# Mutating a minibinder against a Clostridium replication-relaxation protein

An aspartate stands out on this target, a negative charge on a short strand right beside a patch of leucine and isoleucine. The target is a replication-relaxation protein from Clostridium, possibly just one domain of it, and its partner here is a 69-residue minibinder.

Target sequence: MILSERDWNFLKDLYFVKILNTKRICRLYNSQKYCYVRLKLLKDNNYIKILYKLPNKENVFTLDKEGYKILGYKPIKINASPQKLLALADFYFYEKRLDPFIKFDNKYYFSYGNRKYILKIDILLKTNTWIFVIIDNEHLEEQLKKIELYYKSKQYRNLFDNFPAIVVVSSNIEKIIKNKLSNFQLLDYEKVKKWNYSYNTKKSNKYYI

Starting binder: MRFVIRVSISEAVAVIKALLKEIRKYDDDTRLNIFFQDDEIILSVENFPERVLRRILRRHGVKGFRVER

Modelled complex:
Amino acid sequence: MILSERDWNFLKDLYFVKILNTKRICRLYNSQKYCYVRLKLLKDNNYIKILYKLPNKENVFTLDKEGYKILGYKPIKINASPQKLLALADFYFYEKRLDPFIKFDNKYYFSYGNRKYILKIDILLKTNTWIFVIIDNEHLEEQLKKIELYYKSKQYRNLFDNFPAIVVVSSNIEKIIKNKLSNFQLLDYEKVKKWNYSYNTKKSNKYYI
Amino acid sequence: MRFVIRVSISEAVAVIKALLKEIRKYDDDTRLNIFFQDDEIILSVENFPERVLRRILRRHGVKGFRVER
């Protein structure tokens, strides 16, 4: 099987975001018919596999053994909900068109007040500065409190010259304002979710973080 | 150009929702920053049309904003 440039981009991106459903993949290929042809070929040749189906019966794909082999990567374990992973994927494609450094699943170990903490950050992003990106969830208040402790500990200085900016990706304004815990930039998830990215789109200068 | 708006907690939700409704119409680099200071919320809006901001603030009874930079 001969891989197209879009196939290579799709396999690489699928490694980072772990899963994609059919609708998101078809948007990336910018053609439903072409997408279905490529998905069948990639699946039949063990580059991708169906991991499970969504409640609406739509297929969710992940890398298979030939996909990992051709990319030169080790197989990954998938431990998060599809809702969380697809939101992370939406943010990844929203930001990827700017070609920034993006790292998933970050852990920062630190001490404050004779206690030890682990700060978990969904996405570490580098643009002109370091950015902690948090996808809204039921533990947002605890995360923001822990970020404040990390700042106060000054142990961020081992990794960052300046404390990272904080971006919260959410559409739940009442929850965010009610908690009033930290200063941050709000990124509207409705805008992120509706972003129309495809592999045919080369460059956009429409926004920065 | 940055617009700085002081609102109460009761005003903030409605104002932010109105801002997001307009931000969703544009494919630009509008930035909305939220600061908590004492009993107020300070909104900082970058890359957003001043005319639209004035309309939103007037509709919600917010008296004004500062311009910075």
């Amino acid at each position: 099987m001969i891989l197209s440039e879009r196939d290579w981009n799709f396999l690489k991106d699928l490694y980072f975001v772990k899963i994609l459903n059919t609708k998101r993949i078809c948007r990336l290929y910018n053609s439903q018919k072409y997408c279905y042809v490529r998905l069948k070929l990639l699946k039949d040749n063990n580059y991708i596999k169906i991991l499970y189906k969504l409640p609406n019966k739509e297929n969710v794909f992940t890398l298979d053994k030939e996909g990992y082999k051709i990319l030169g990567y080790k197989p990954i374990k998938i431990n998060a909900s599809p809702q969380k992973l697809l939101a992370l994927a939406d943010f990844y494609f929203y930001e990827k068109r700017l070609d920034p450094f993006i790292k998933f699943d970050n852990k920062y170990y630190f001490s404050y007040g004779n206690r030890k903490y682990i700060l978990k950050i969904d996405i570490l992003l580098k643009t002109n500065t370091w950015i902690f990106v948090i996808i809204d969830n039921e533990h947002l208040e605890e995360q923001l409190k822990k970020i404040e402790l990390y700042y106060k500990s000054k142990q961020y200085r081992n990794l960052f010259d300046n404390f990272p900016a904080i971006v919260v990706v959410s559409s739940n304004i009442e929850k965010i304002i009610k908690n009033k815990l930290s200063n941050f930039q709000l990124l509207d998830y409705e805008k992120v979710k509706k972003w129309n990215y495809s592999y045919n789109t080369k460059k956009s200068n429409k926004y920065y973080i | 150009m940055r617009f700085v708006i002081r609102v109460s907690i009761s005003e903030a939700v409605a104002v932010i929702k109105a801002l997001l409704k307009e931000i969703r119409k544009y494919d630009d680099d509008t930035r909305l920053n939220i600061f908590f200071q004492d009993d107020e919320i300070i909104l900082s809006v970058e890359n957003f049309p001043e005319r639209v901001l004035r309309r939103i603030l007037r509709r919600h009874g917010v008296k004004g904003f500062r311009v910075e930079r």

All the structures and binding effects below come from computation rather than measurement.

In the starting model, the binder's first helix lies across the target's Ile173 and Ile177 and reaches that aspartate, Asp188. The binder's second strand pairs with the target strand at Phe184 and Leu186. Every mutation is in the binder, and residues numbered above 69 belong to the target. Each mutant is built on the best design so far, called the reference, and compared with it.

1. The Ala12→Trp/Leu20→Ala/Arg24→Asn mutant seems to have far lower predicted affinity than the reference. It has no reliable bound model, so only the old contacts can guide us. All three positions are on the first helix: Ala12 grazes the target's Ile177, Leu20 rests on Ile173, Leu186 and Asp188, and Arg24 forms a salt bridge with Asp188. Added bulk, a smaller hydrophobic side chain and a missing charge could each contribute.

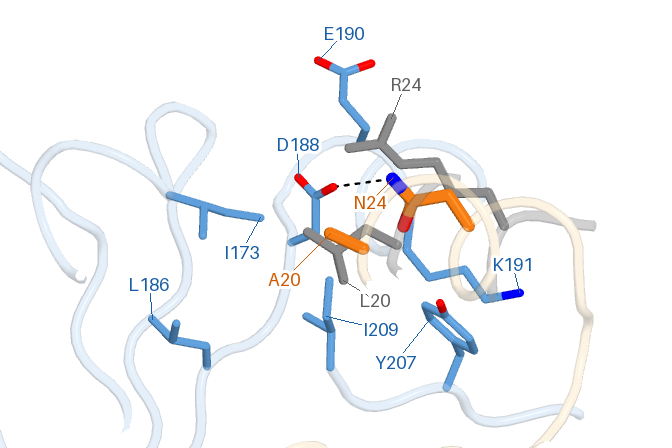
Arg24→Asn and Leu20→Ala near the target's Ile173, Leu186 and Asp188, with old side chains in gray, new ones in orange and target residues in blue. These views use one predicted model apiece and draw its polar contacts as dashes; the description keeps to bonds found in a majority of the models.

2. Swapping in Arg24→Ser/Leu32→Tyr/Asn33→Phe is predicted to leave a weaker binder. Again, the mutant cannot be placed with confidence. Serine cannot replace the Arg24 salt bridge, and two aromatic rings arrive on the second strand, where Leu32 pairs with the target's Leu186 backbone and Asn33 lies against Gln185. Their separate effects are unknown.

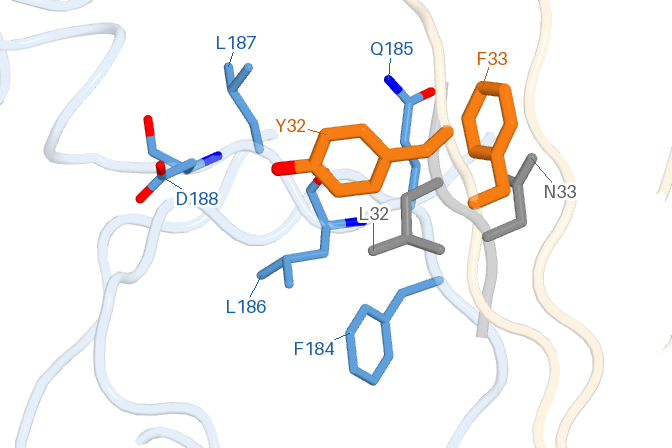
Asn33→Phe and Leu32→Tyr near the target's Gln185 and Leu186, with the mutant laid onto the reference's pose.

3. The Ile23→Ser mutant is predicted to bind more tightly than the reference. Ile23, late in the first helix, only brushes the target's Lys191, whereas Ser23 hydrogen-bonds to it through the backbone. The binder's Lys17 also gains contact with Ile173 and Asp29 hydrogen-bonds to Tyr94, though Leu20 loses Leu186. A smaller side chain may let this end of the helix settle differently. Ser23 is carried forward.

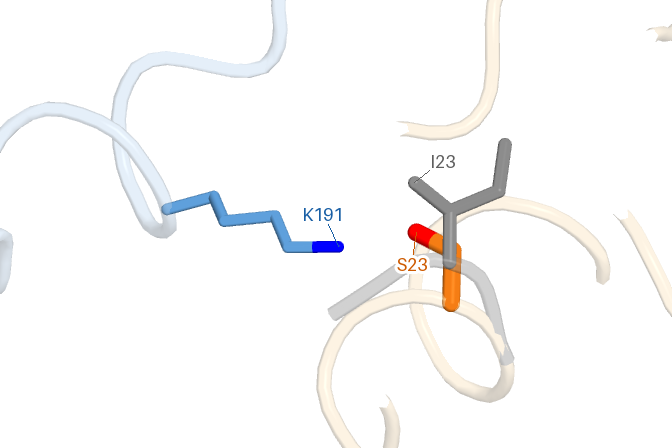
Ile23→Ser beside the target's Lys191.

4. With Leu20→Phe/Asp28→Tyr/Phe36→Pro, the binder's predicted affinity rises. Phe20 keeps the target's Ile173 and Asp188 and recovers Leu186, plausibly because the ring spans more of the hydrophobic patch. In the loop, Tyr28 retains a backbone hydrogen bond to Lys191, while Pro36 on the strand keeps Lys180 and trades Ile177 and Leu181 for Asn183. The binder's Asp27 gains a salt bridge with Lys191, although Ser23 loses its hydrogen bond. No single mutation can take the credit, and all three enter the reference.

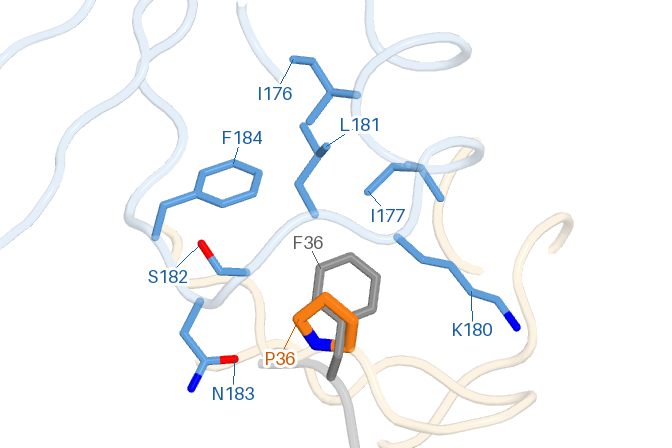
Phe36→Pro near the target's Ile177, Lys180, Leu181 and Asn183.

5. The Phe20→Met mutant probably binds worse, according to the prediction. Methionine still touches the target's Leu186 and Asp188 but lets go of Ile173. It is hydrophobic too, yet a slim, flexible chain apparently covers the space between the target's helix and strand less well than a flat ring.

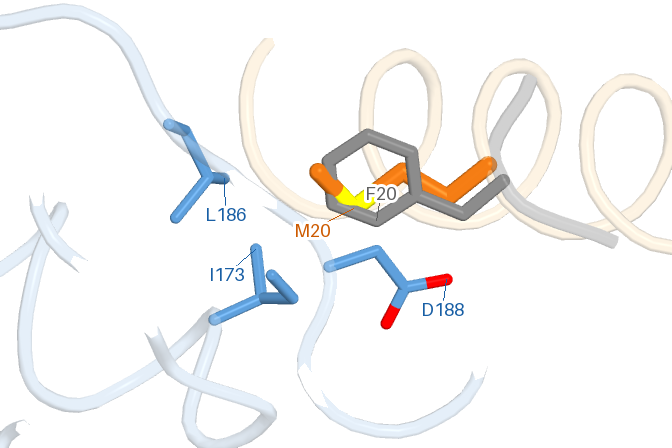
Phe20→Met among the target's Ile173, Leu186 and Asp188.

6. The short version for Phe20→Tyr: much weaker predicted binding. Tyrosine keeps all of phenylalanine's partners and adds a hydrogen bond to the backbone of the target's Leu186, so the contacts alone do not explain the drop. Perhaps the hydroxyl crowds the site, or shedding its water costs more than the new bond repays.

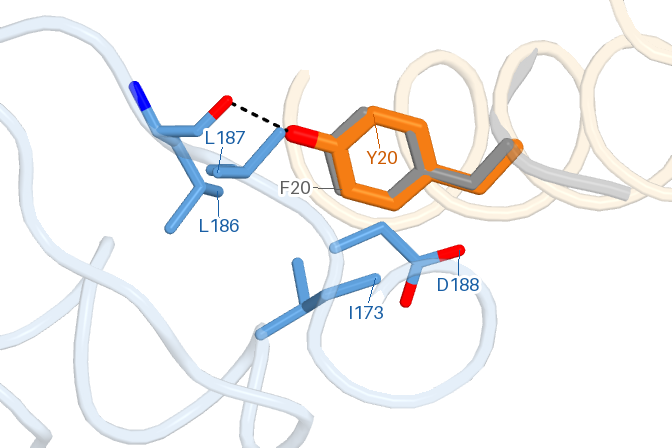
Phe20→Tyr beside the target's Ile173, Leu186 and Asp188.

7. Arg24→Lys appears to lower the computed affinity relative to the reference. Lysine still lies against the target's Glu190 and Lys191, but the salt bridge to Asp188 is gone, and the binder's Ile34 loses its pairing with Phe184. Since the charge is unchanged, arginine's longer reach and broad guanidinium group may be what suits this aspartate.

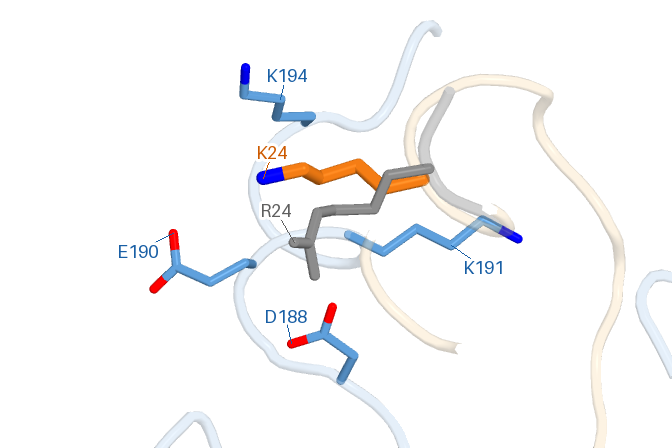
Arg24→Lys near the target's Asp188, Glu190 and Lys191.

8. Swapping in Phe35→Pro is expected to make a far weaker binder. Phe35 rests on the target's Asn183, which proline only skims. The losses spread further: the binder's Leu32 and Asn33 give up side-chain contact with Leu186 and Gln185, and Asp27 loses its salt bridge, although Ser23 regains hydrogen bonding to Lys191. Proline restricts the backbone and lacks an amide hydrogen, so it may distort the strand here.

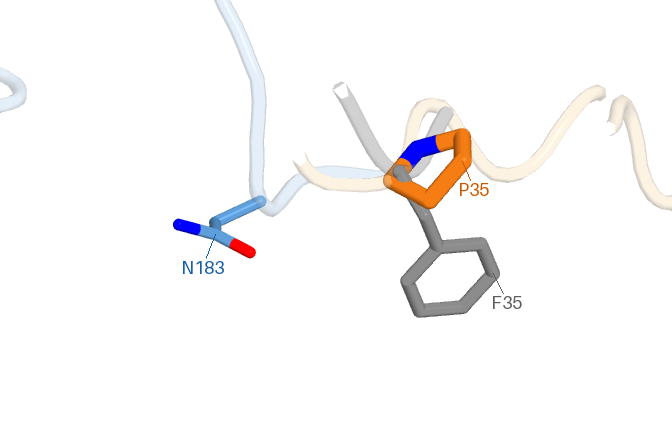
Phe35→Pro next to the target's Asn183.

9. The Lys17→Arg/Phe20→Lys/Ile34→Gln mutant is modelled to bind far less tightly than the reference. No dependable pose emerges. In the reference, Lys17 forms a salt bridge with the target's Glu174, Phe20 covers Ile173 and Leu186, and Ile34 sits on Ile177 and Phe184. Putting charged and polar groups at those last two hydrophobic spots is a plausible cause, though none of the mutations is isolated.

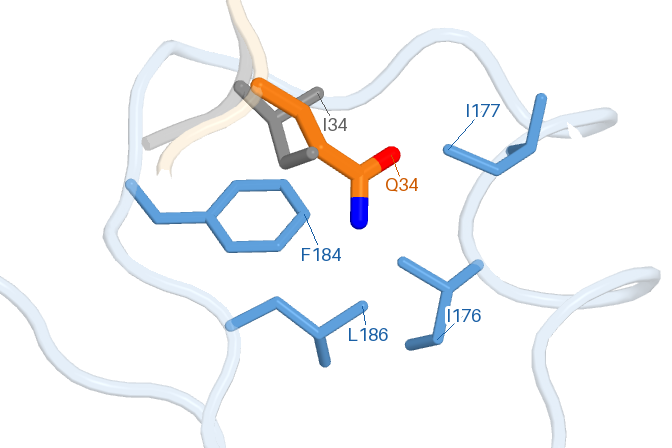
Ile34→Gln near the target's Ile177, Phe184 and Leu186, with the mutant laid onto the reference's pose.

10. When the binder takes Arg24→His, its predicted affinity falls. Histidine leaves the target's Asp188, Glu190 and Lys191 and instead leans on Lys194, making a hydrogen bond. The neighboring Asp27 also loses its salt bridge to Lys191. Short and mostly uncharged, histidine looks like a poor stand-in for arginine beside acidic residues.

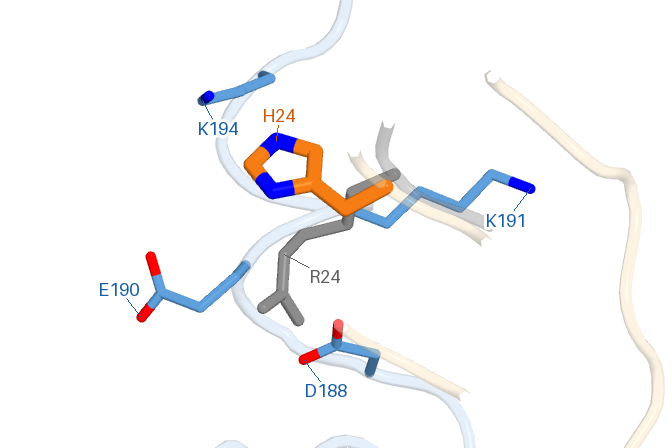
Arg24→His near the target's Asp188, Glu190, Lys191 and Lys194.

11. The Arg24→Ala mutant probably binds far worse, going by the model. Alanine has no lasting contact with the target, and the binder's Asp27 again parts from Lys191. Lysine and histidine at least keep some contact, which suggests that arginine contributes both its salt bridge and the packing of its long side chain.

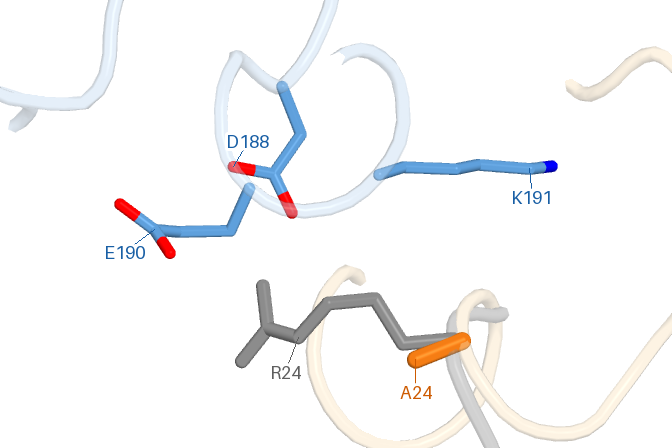
Arg24→Ala opposite the target's Asp188, Glu190 and Lys191.

12. For Asn33→Ser/Ile34→Thr/Ile41→Val, the prediction in brief is little or no change. Ser33 largely withdraws from the target's Gln185. Thr34 stays on Ile177 and exchanges its packing and backbone pairing with Phe184 for a hydrogen bond to the backbone of Leu181. Val41, on the third strand, keeps Ile177. The gains and losses may balance, and the reference is retained.

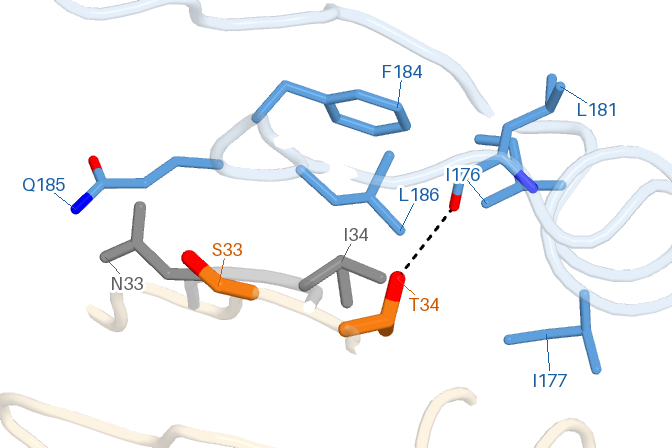
Ile34→Thr and Asn33→Ser near the target's Ile177, Leu181, Phe184 and Gln185.

13. Seemingly, Arg31→Ile leaves the computed affinity about level with the reference. Both side chains lie against the target's Gln185 from the second strand, so the charge here appears dispensable. The binder's Ile34 loses its pairing with Phe184 and Ala12 gains Ile177, with no clear net effect. The mutation is not kept.

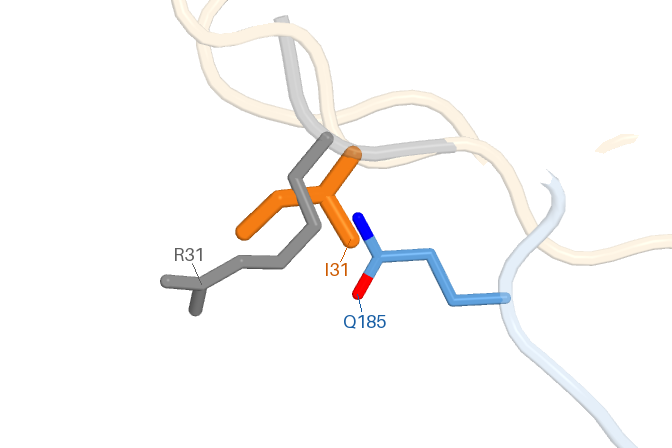
Arg31→Ile beside the target's Gln185.

14. Introducing Ile9→Arg/Phe20→Ser/Asp29→Pro should, by prediction, weaken binding greatly. Arg9 on the helix and Pro29 in the loop turn glancing contacts into packing on the target's Lys180 and Tyr207, respectively. Ser20, however, touches only Asp188, having lost Ile173 and Leu186, and the Asp27 salt bridge disappears. Uncovering the hydrophobic patch is a reasonable suspect, though the other mutations may share the blame.

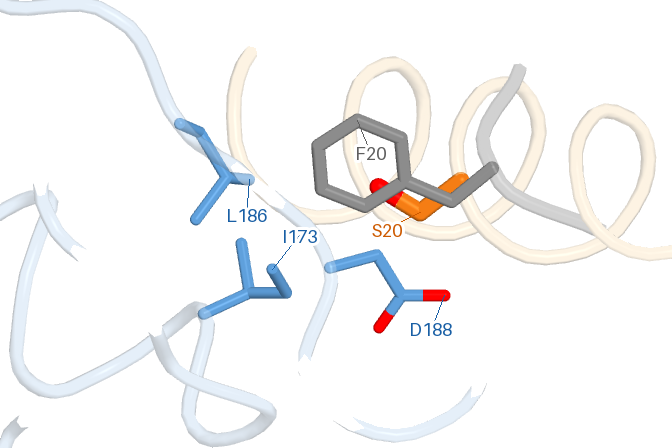
Phe20→Ser near the target's Ile173, Leu186 and Asp188.

15. The Ile34→Leu mutant is computed to bind more tightly than the reference. Leucine gives up the target's Ile177, keeps Phe184 and adds Ser182 and Leu186. Its backbone now hydrogen-bonds with Asn183 as well as Phe184, and the binder's Asn33 gains a hydrogen bond to the backbone of Gln185. Moving the side-chain branch one carbon outward may let the two strands fit together more closely. Leu34 joins the reference.

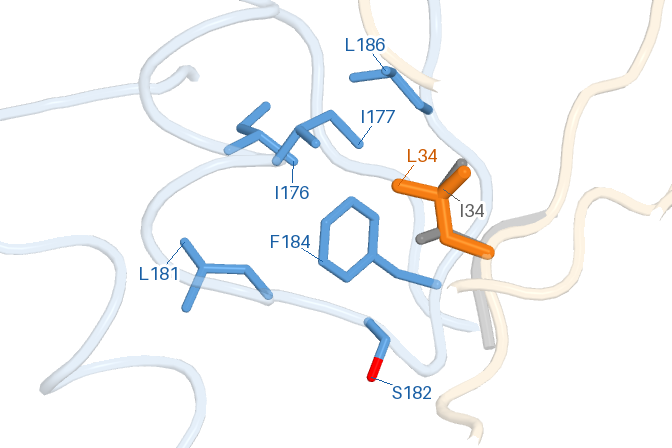
Ile34→Leu among the target's Ile177, Ser182, Phe184 and Leu186.

16. With Arg24→Gln/Asp27→Ser/Phe35→Lys in place, predicted affinity falls sharply. Gln24 abandons the target's Asp188 for Lys194, and Ser27 only grazes Lys191, so neither salt bridge survives. Lys35, like the phenylalanine it replaces, hardly meets Ser182 and Asn183. Losing the charge pairs is the likeliest explanation, in line with the single mutations at position 24.

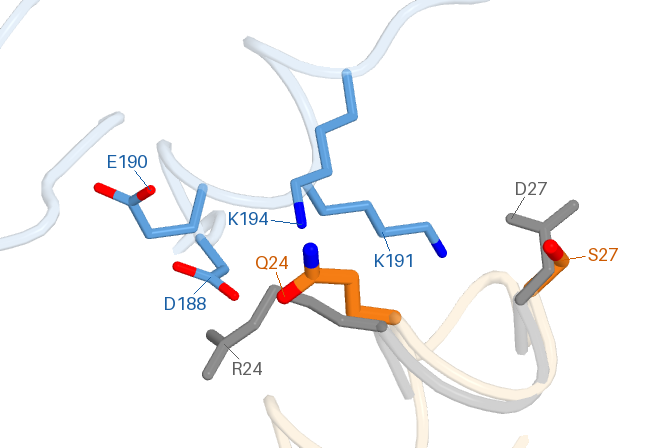
Arg24→Gln and Asp27→Ser near the target's Asp188, Lys191 and Lys194.

17. The Phe20→Asn/Asn33→Lys/Asp39→Glu mutant is predicted to bind much worse. Asn20 holds only the target's Asp188, leaving Ile173 and Leu186. Lys33 stays against Gln185 but lacks the hydrogen bond to its backbone, and Glu39, in a loop, loses a faint contact with Lys180. Both the hydrophobic patch and the strand pairing seem to suffer.

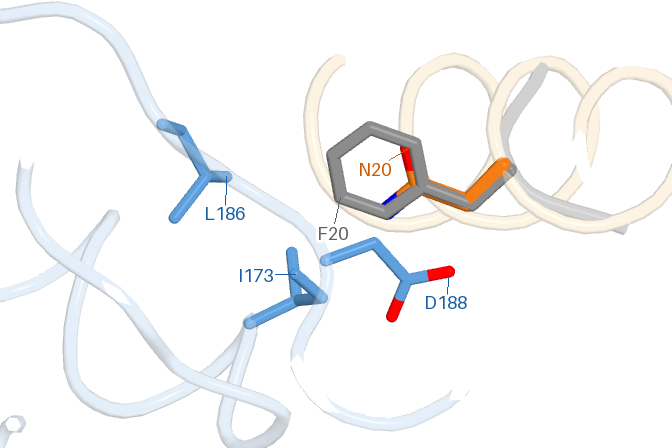
Phe20→Asn facing the target's Ile173, Leu186 and Asp188.

18. The short version for Phe20→Gln/Leu32→Gln/Phe35→Val: far weaker binding is expected. Gln20 also keeps only the target's Asp188. Gln32 preserves the backbone pairing with Leu186 but no longer packs against it, and Val35 makes no steady contact. Leu186 thus loses hydrophobic partners from both the binder's helix and its strand, which may account for much of the drop.

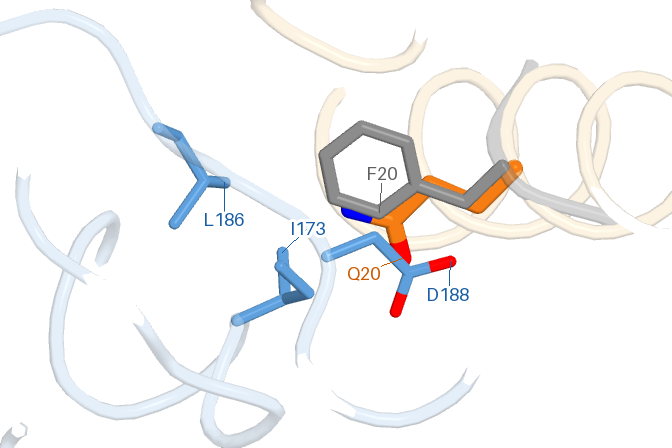
Phe20→Gln near the target's Ile173, Leu186 and Asp188.

The best design overall is mutant 15, which carries Leu20→Phe/Ile23→Ser/Asp28→Tyr/Ile34→Leu/Phe36→Pro. It is predicted to bind far better than the starting design, and its interface is modelled with confidence.

Final binder: MRFVIRVSISEAVAVIKALFKESRKYDYDTRLNLFPQDDEIILSVENFPERVLRRILRRHGVKGFRVER

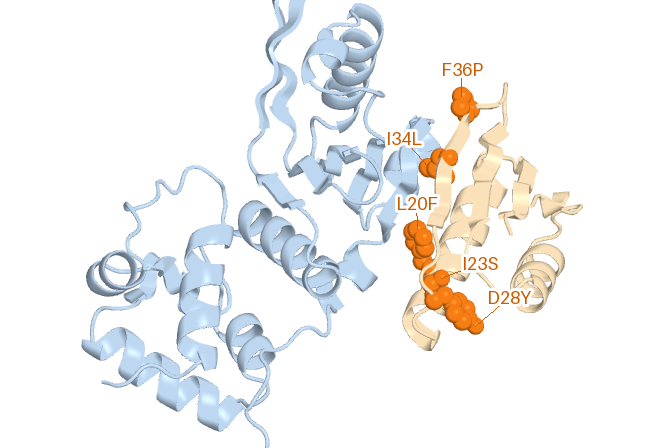
The whole final complex, with the target in pale blue, the binder in pale orange and side chains that differ from the start as orange spheres.

So what does this target want? The predictions favor hydrophobic cover for its Ile173, Ile177 and Leu186. The binder's Ile9, Ala12, Val13, Ile16 and Ile41 gather around Ile177, while Phe20 spans Ile173 and Leu186. Phenylalanine outperforms both methionine and tyrosine at position 20, and every combination with a small or polar residue there fares badly.

Along the target's strand, the predictions favor close backbone pairing through binder positions 32 to 34, with leucine side chains at 32 and 34 resting on Leu186. Position 31 accepts either arginine or isoleucine. Proline is best avoided at 35, although it is accommodated at 36.

Around this core, the favored design matches the target's charges: Arg24 with Asp188, Asp27 with Lys191 and Lys17 with Glu174. The evidence is strongest for Arg24, where even lysine falls short. Next to it, the predictions prefer a small serine to isoleucine at position 23.